# Nanobody design against a class I SAM-dependent methyltransferase

The target is a class I SAM-dependent methyltransferase from Saccharothrix.

Target sequence: MGPWAWAAVALAASCFAMPVYLGAPYLPTLSRHREELLDLSGIERGQTVVDLGCGDGRFLRAAAARGVRGIGYEVNPVLWAVSKAVLWSRRDLVSVRFGDYRRHPLPEADLVYVFLRQERMAELAAKVAAEARGPVRLLSYCFTVPDRTACRSLPYAHLYCFGAERGHGHA

Starting nanobody, numbered sequentially like the target rather than by an antibody scheme: QVQLVESGGGLVQVGGSLRLSCVVSGSVRDLFWMGWYRQAPGKRREMVADINDDGGASYAGSVKGRFTISRDNAKKTSYLQMNNVKPEDTGVYYCRLDSDRTYWGQGTQVTVSS

This is the structural model for those sequences.
């Protein structure tokens, strides 16, 4: 078995191991819940949503169908590739970055959407609070932010409001 | 300090072409959306075109098919190619950058003469 054969094996193993090591298990948002999440969020046409760990991109696709601009982060290269395919028809409104959202400043956005593990929620809320330059909402599917009161909720989703929510006031 | 510098504005005859450029100077980590807006006298500033970091572009209905937005990420520059210009295209054109926050340029005048 030649040196290049071992290099190929190592590359293949890394491609399979990296998604498990770096990312959360893939759990898609239910289709019915995606519309209810968008309604809960109050997101409007022309606004921007950031999906941290966007998975297959279906939440961003649902947002794009309402005219909402989207930015996704996905660390799993397979899910990233799937999301690019799912979002192909909406690429005028949505882009997805391959990478770990924790290593980048948050883009300016009206909404941050997450479906993350409970133990990551406090760190995420701290990141949003530290980096937001104006009003922003954090929408969490399933999981709550410790010691913070949601401004709106469903049984399976919680919306948190950071800063004053103002959609108007420009001259 | 981040600055957006527009260039390429000026006088153009009806049916002619003009290319606007916007260079982002300063330390900006991410350039998510770059775009062009315009404002005619007595009217609200309106979106003309924008382009995301994947190259996906959107256009106002009034300019679709005539204007093309593009970007060069290495040069941190966006371009607006204006073809077949009309008198209603007259106005001040503003560059916009969406990053960790929204930045605007000072504006460049475009005047379409008959």
């Amino acid at each position: 078995m030649g040196p290049w054969a071992w290099a190929a094996v190592a590359l293949a193993a890394s491609c399979f191991a990296m998604p498990v090591y770096l990312g959360a298990p893939y759990l898609p948002t239910l289709s019915r819940h995606r519309e209810e999440l968008l309604d809960l969020s109050g997101i409007e046409r022309g606004q921007t949503v950031v999906d941290l760990g966007c998975g297959d991109g279906r939440f961003l696709r649902a947002a794009a169908a309402r005219g909402v601009r989207g930015i996704g982060y996905e660390v799993n290269p397979v899910l990233w590739a799937v999301s690019k395919a799912v979002l192909w028809s909406r690429r005028d409104l949505v882009s997805v970055r391959f990478g770990d959202y924790r290593r980048h400043p948050l883009p300016e956005a009206d909404l941050v959407y997450v479906f993350l593990r409970q133990e990551r929620m406090a760190e995420l809320a701290a990141k949003v609070a530290a980096e937001a330059r104006g009003p922003v909402r954090l929408l969490s599917y399933c999981f709550t932010v410790p010691d913070r009161t949601a401004c709106r909720s469903l049984p399976y989703a919680h919306l948190y409001c950071f800063g004053a929510e103002r959609g108007h006031g420009h001259a | 300090q981040v600055q957006l510098v527009e260039s390429g504005g000026g006088l153009v005859q009806v049916g002619g072409s003009l290319r606007l450029s916007c260079v982002v100077s300063g330390s900006v980590r991410d350039l998510f959306w770059m775009g062009w807006y315009r404002q005619a006298p007595g009217k609200r500033r309106e979106m003309v075109a924008d382009i995301n970091d994947d190259g996906g572009a959107s256009y106002a209905g009034s300019v679709k098919g005539r204007f093309t937005i593009s970007r060069d990420n290495a040069k941190k520059t966006s371009y607006l190619q204006m073809n077949n210009v009309k008198p209603e295209d007259t106005g001040v054109y503003y560059c916009r950058l969406d990053s960790d926050r929204t930045y605007w340029g000072q504006g460049t005048q475009v005047t379409v003469s008959s």

All structures and binding effects described here were computed, and none was measured.

## The interface edge and the CDR1 aromatic residues

The first design combined A57L in CDR2 with R101K in CDR3, and it was a far poorer predicted binder than the start. Ala57 had only grazed the target's Asp92, and Arg101 had just reached the target's Glu108 and Arg133. Leucine added bulk, while lysine kept the positive charge. The variant could not be placed reliably on the target, and the faint original contacts did not explain so large a loss.

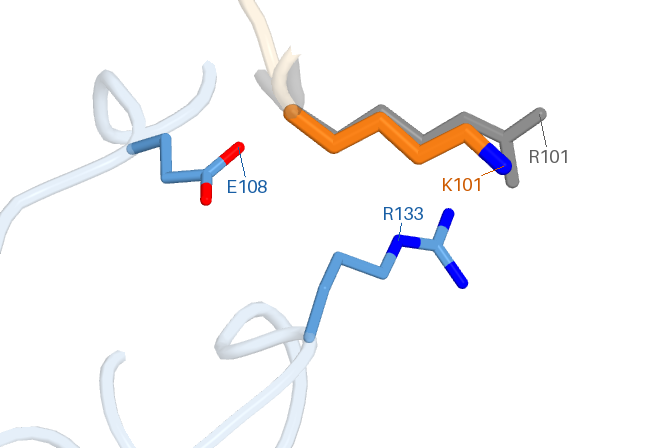
R101K near the target's Glu108 and Arg133, with the variant laid onto the earlier pose and the old side chain in gray, the new one in orange and target residues in blue. These views use one predicted model apiece and draw its polar contacts as dashes; a bond that most other predictions lack is treated as absent in the text.

The CDR1 substitutions L31M and W33F together were predicted to weaken binding. Leu31 had made marginal contact with the target's Arg97, whereas Trp33 had rested against the target's Arg69 and Leu93. Methionine is more flexible than leucine, and phenylalanine offers a smaller ring than tryptophan. No dependable model of the complex emerged, and the loss could not be assigned to either substitution.

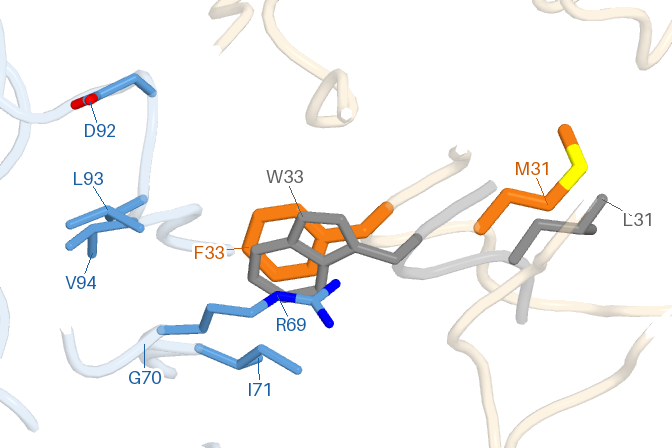
W33F and L31M, shown with the target's Arg69, Ile71 and Leu93 and their neighbors.

With F32L and W33Y, computed binding went down sharply. Phe32 had sat against the target's Ile71, Arg97 and Pro107, a surface that suits a flat, nonpolar ring. Leucine removed that ring, and tyrosine put a smaller ring with a hydroxyl where Trp33 had met the target's Arg69 and Leu93. Disturbing both aromatic residues may have cost too much packing, although the binding mode was too uncertain to show this.

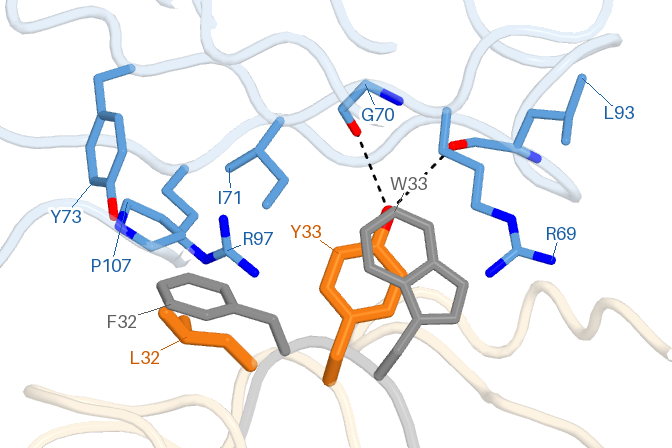
W33Y and F32L beside the target's Arg69, Ile71, Leu93, Arg97 and Pro107.

## Loop contacts near Glu108 and Arg97

Pairing S58F with D100Y was expected to reduce affinity greatly against the starting design, still the best so far. Ser58 in CDR2 had formed a hydrogen bond to the backbone of the target's Asp92, which a phenylalanine side chain cannot do. Asp100 in CDR3 had lain at the fringe of the target's Leu106, Glu108 and Arg133. Either new ring might have been hard to accommodate, but no reliable pose was available to check.

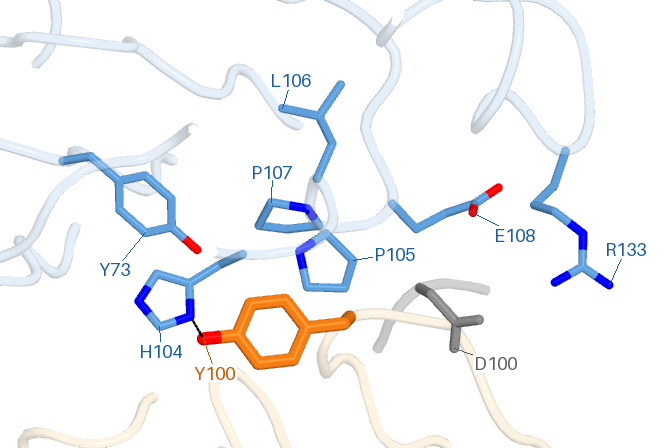
D100Y beside the target's stretch from His104 to Glu108, along with Tyr73 and Arg133.

S99L on its own made the design far inferior by the score. Ser99 in CDR3 had been joined to the target's Glu108 by a hydrogen bond between their backbones, and the variant had no well-defined placement. Leucine can make the same backbone bond in principle, so the result suggested that the side chain mattered indirectly, perhaps through the shape of the loop.

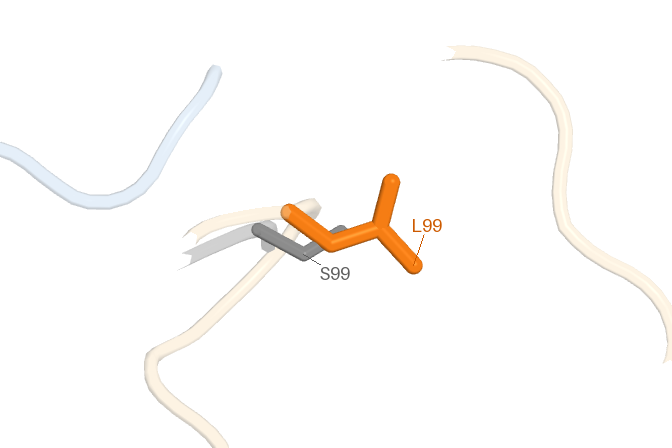
S99L, with no target residue near enough to be drawn.

The next design carried F32P and D100N and was a poorer predicted binder. Proline removed the ring that had covered the target's Ile71, Arg97 and Pro107, and it also restricts the backbone. Asparagine neutralized the lightly engaged Asp100. The ring was the likelier loss on chemical grounds, but the position of the nanobody was unresolved and the two effects could not be separated.

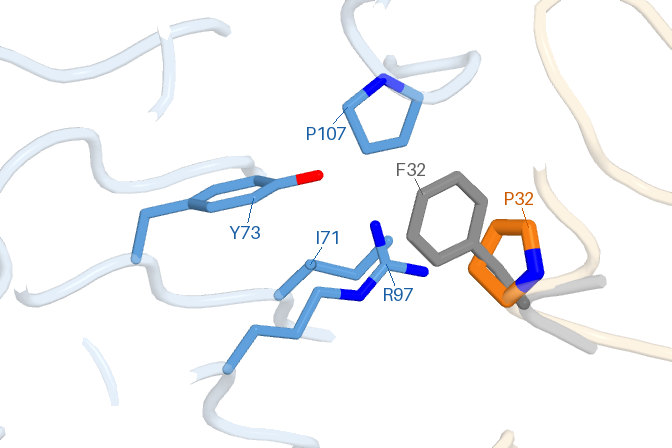
F32P among the target's Ile71, Tyr73, Arg97 and Pro107.

Computed binding also fell with D30P. Asp30 in CDR1 had leaned on the target's Arg97 and formed a salt bridge with it. Proline cannot pair with that positive charge and may have bent the loop as well. Both explanations remained inferences, since the modelled complex was unreliable.

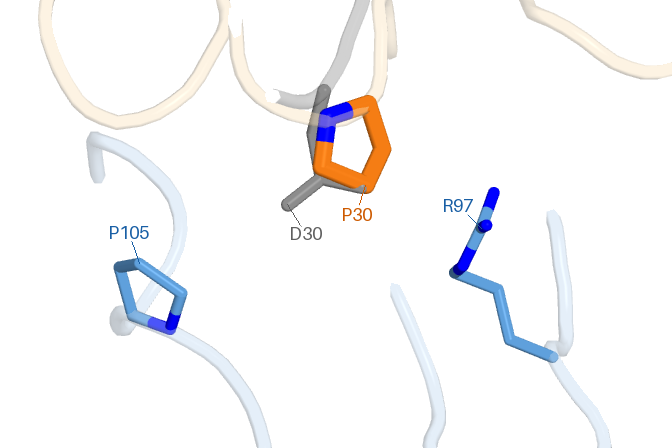
D30P next to the target's Arg97 and Pro105.

R29S was predicted to strengthen binding, and it gave the new best design so far. Arg29 had made hydrogen bonds to the target's His104 and the backbone of Arg103, while lying against Pro105. Serine kept only the Pro105 contact, and in CDR2 the binder's Asn52 settled against the target's Ser95. Lost hydrogen bonds did not explain an improvement. Possibly a long, positive side chain had been costly so close to the target's Arg103.

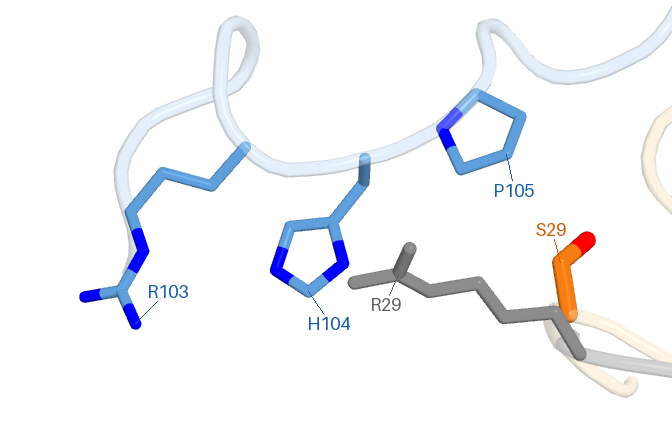
R29S alongside the target's Arg103, His104 and Pro105.

Adding D100E to the Ser29 design left predicted binding essentially unchanged, and the substitution was not kept. Asp100 had skimmed the target's Pro105 to Glu108 stretch and Arg133. The longer glutamate skimmed the same stretch without Arg133, and the binder's Asn52 lost its packing against the target's Ser95. This peripheral position appeared to tolerate either acidic side chain.

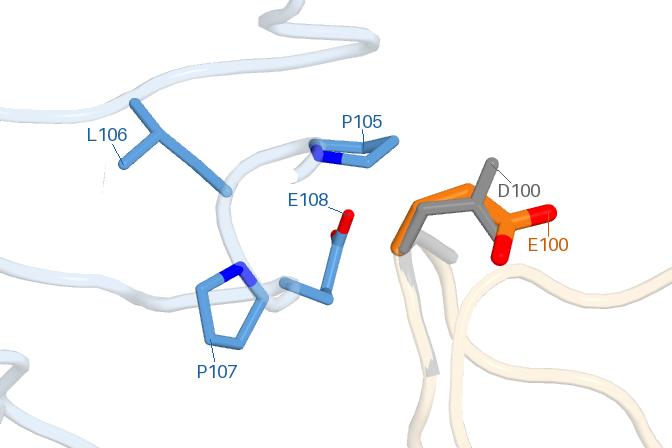
D100E near the target's Pro105, Leu106, Pro107 and Glu108.

## The surface around Arg69

W33F and D54E, made together on the Ser29 design, were expected to enhance affinity greatly, and both were carried forward. Phe33 stayed against the target's Arg69 and met Ile71 in place of Leu93. Glu54 preserved the salt bridge to the target's Lys84 and the packing against Ser95. Being longer than aspartate, it also reached the backbone of the target's Val96 with a hydrogen bond.

Elsewhere, the binder's Asp50 gained a salt bridge with the target's Arg69, while Asn52 lost its packing on the target's Ser95 and Ser58 its bond to Asp92. Neither substitution could take the credit alone. W33F had already appeared in a poorer design with L31M, so its effect was either masked there or depended on the surrounding sequence.

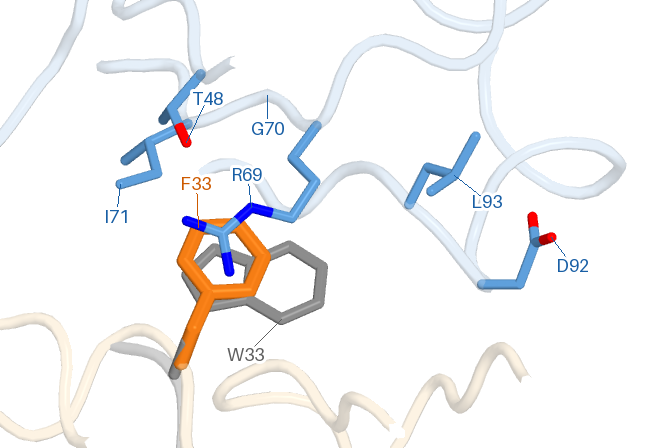
W33F with the target's Thr48, Arg69, Gly70, Ile71, Asp92 and Leu93.

On this new best design so far, S99Y was predicted to weaken binding substantially. Tyr99 retained the backbone hydrogen bond to the target's Glu108, although the binder's Glu54 lost its bond to the target's Val96. The local contacts did not account for the drop. As with leucine, a bulky side chain may have disturbed the loop and the seating of the nanobody.

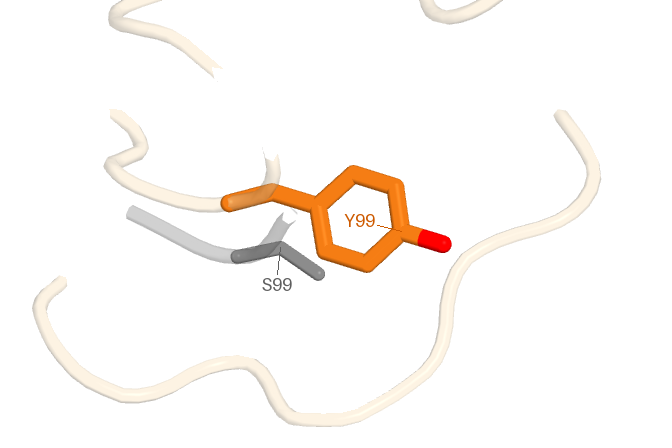
S99Y, with no target residue close enough to appear.

D98L produced a better predicted binder and was kept. Asp98 in CDR3 had formed a salt bridge with the target's Arg69, and leucine gave this up for packing against the target's Thr48. The binder's framework residue Tyr37 now formed a hydrogen bond to Arg69, and its Thr102 bonded to the target's Glu108 through both backbone and side chain. With the binder's Asp50 already pairing with Arg69, the charge at position 98 was probably dispensable.

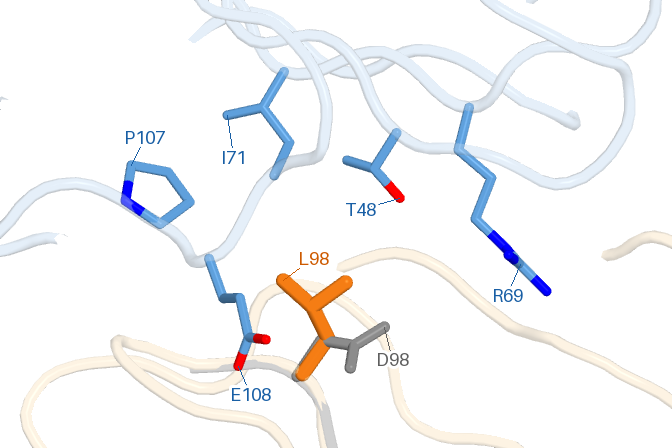
D98L among the target's Thr48, Arg69, Ile71, Pro107 and Glu108.

## CDR2 near Arg91 and packing around Ile71

Compared with the Leu98 design, the combination of G56D and R101L was inferior by the score. Gly56 had hardly reached the target's Arg91 and Asp92, whereas aspartate pressed against both and formed a salt bridge with Arg91. Leu101 lay against the target's Arg133, as arginine had. The binder's Phe33 gained the target's Val94 and Ser95 but lost Ile71, and Ser58 came up against the target's Asp92. The binder also lost the packing of Asp30 on Arg97 and the bond from Tyr37 to Arg69. Gains at the edge may have come at the expense of the center, though neither substitution was tested alone.

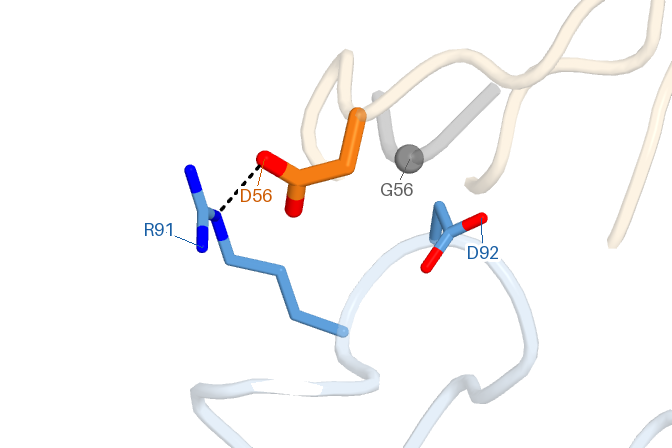
G56D beside the target's Arg91 and Asp92.

F33L sent computed binding steeply down. In the best design so far, Phe33 lay across the target's Arg69, Ile71 and Leu93, while leucine only brushed Arg69. The binder's Leu98 also shifted from the target's Thr48 to Glu108. This single substitution suggested that being nonpolar was not enough at position 33, and that the breadth of a ring was needed to cover the patch.

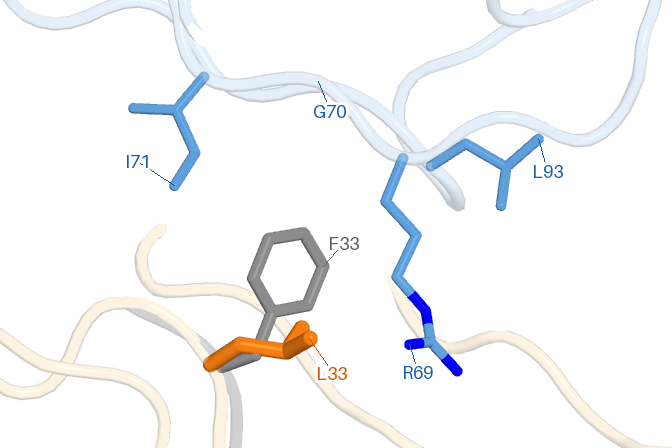
F33L facing the target's Arg69, Gly70, Ile71 and Leu93.

S99P was expected to reduce affinity by a wide margin. Proline lost the backbone hydrogen bond to the target's Glu108 and instead nestled against the target's Thr48, Ile71, Pro107, Glu108 and Ala109. The binder's Arg101 gained a salt bridge with the target's Asp110, and its Arg96 moved away from the like charge of Arg69. However, the binder's Leu98 left Thr48 and its Glu54 lost the bond to Val96. The added contacts apparently did not compensate for the altered fit.

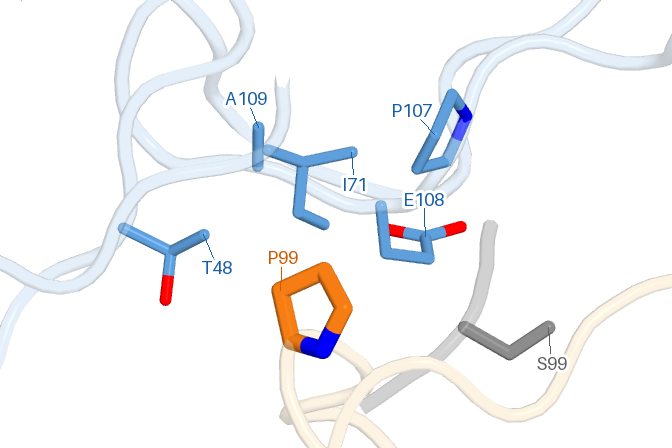
S99P with the target's Thr48, Ile71, Pro107, Glu108 and Ala109, with the old binder laid onto the new pose.

## The whole interface

The best design overall carried R29S, W33F, D54E and D98L. It was a far better predicted binder than the start, and its interface was modelled with confidence.

Final nanobody: QVQLVESGGGLVQVGGSLRLSCVVSGSVSDLFFMGWYRQAPGKRREMVADINDEGGASYAGSVKGRFTISRDNAKKTSYLQMNNVKPEDTGVYYCRLLSDRTYWGQGTQVTVSS

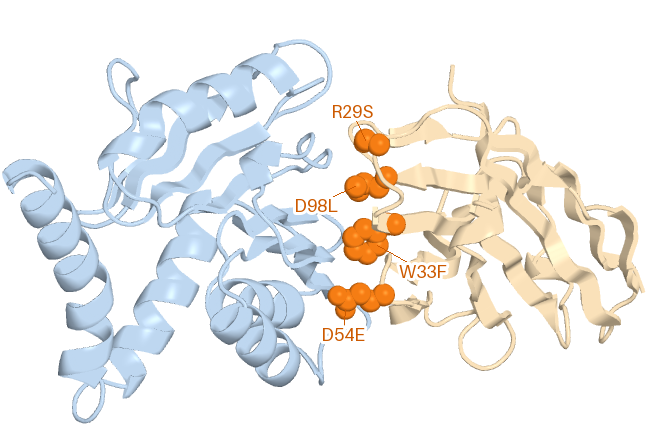
The final complex, with the target in pale blue, the binder in pale orange and the side chains that differ from the start as orange spheres.

The predictions favored aromatic rings at binder positions 32 and 33. Phe32 covered the target's Ile71, Tyr73, Arg97 and Pro107, and Phe33 covered Arg69, Ile71 and Leu93. Around them, acidic binder residues met the target's positive charges: Asp30 and Asp53 paired with Arg97, Asp50 with Arg69, and Glu54 with Lys84. Of these acids, Asp50 and Asp53 were never varied.

The predictions also favored small serine over arginine at binder position 29, and nonpolar leucine over aspartate at 98, facing the target's Thr48. Position 99 did best as serine, with its backbone bonded to the target's Glu108, while position 100 accepted either acid. The computed results argued against bulky residues or proline at 99, proline at 30 and loss of the ring at 33, and less directly against loss of the ring at 32.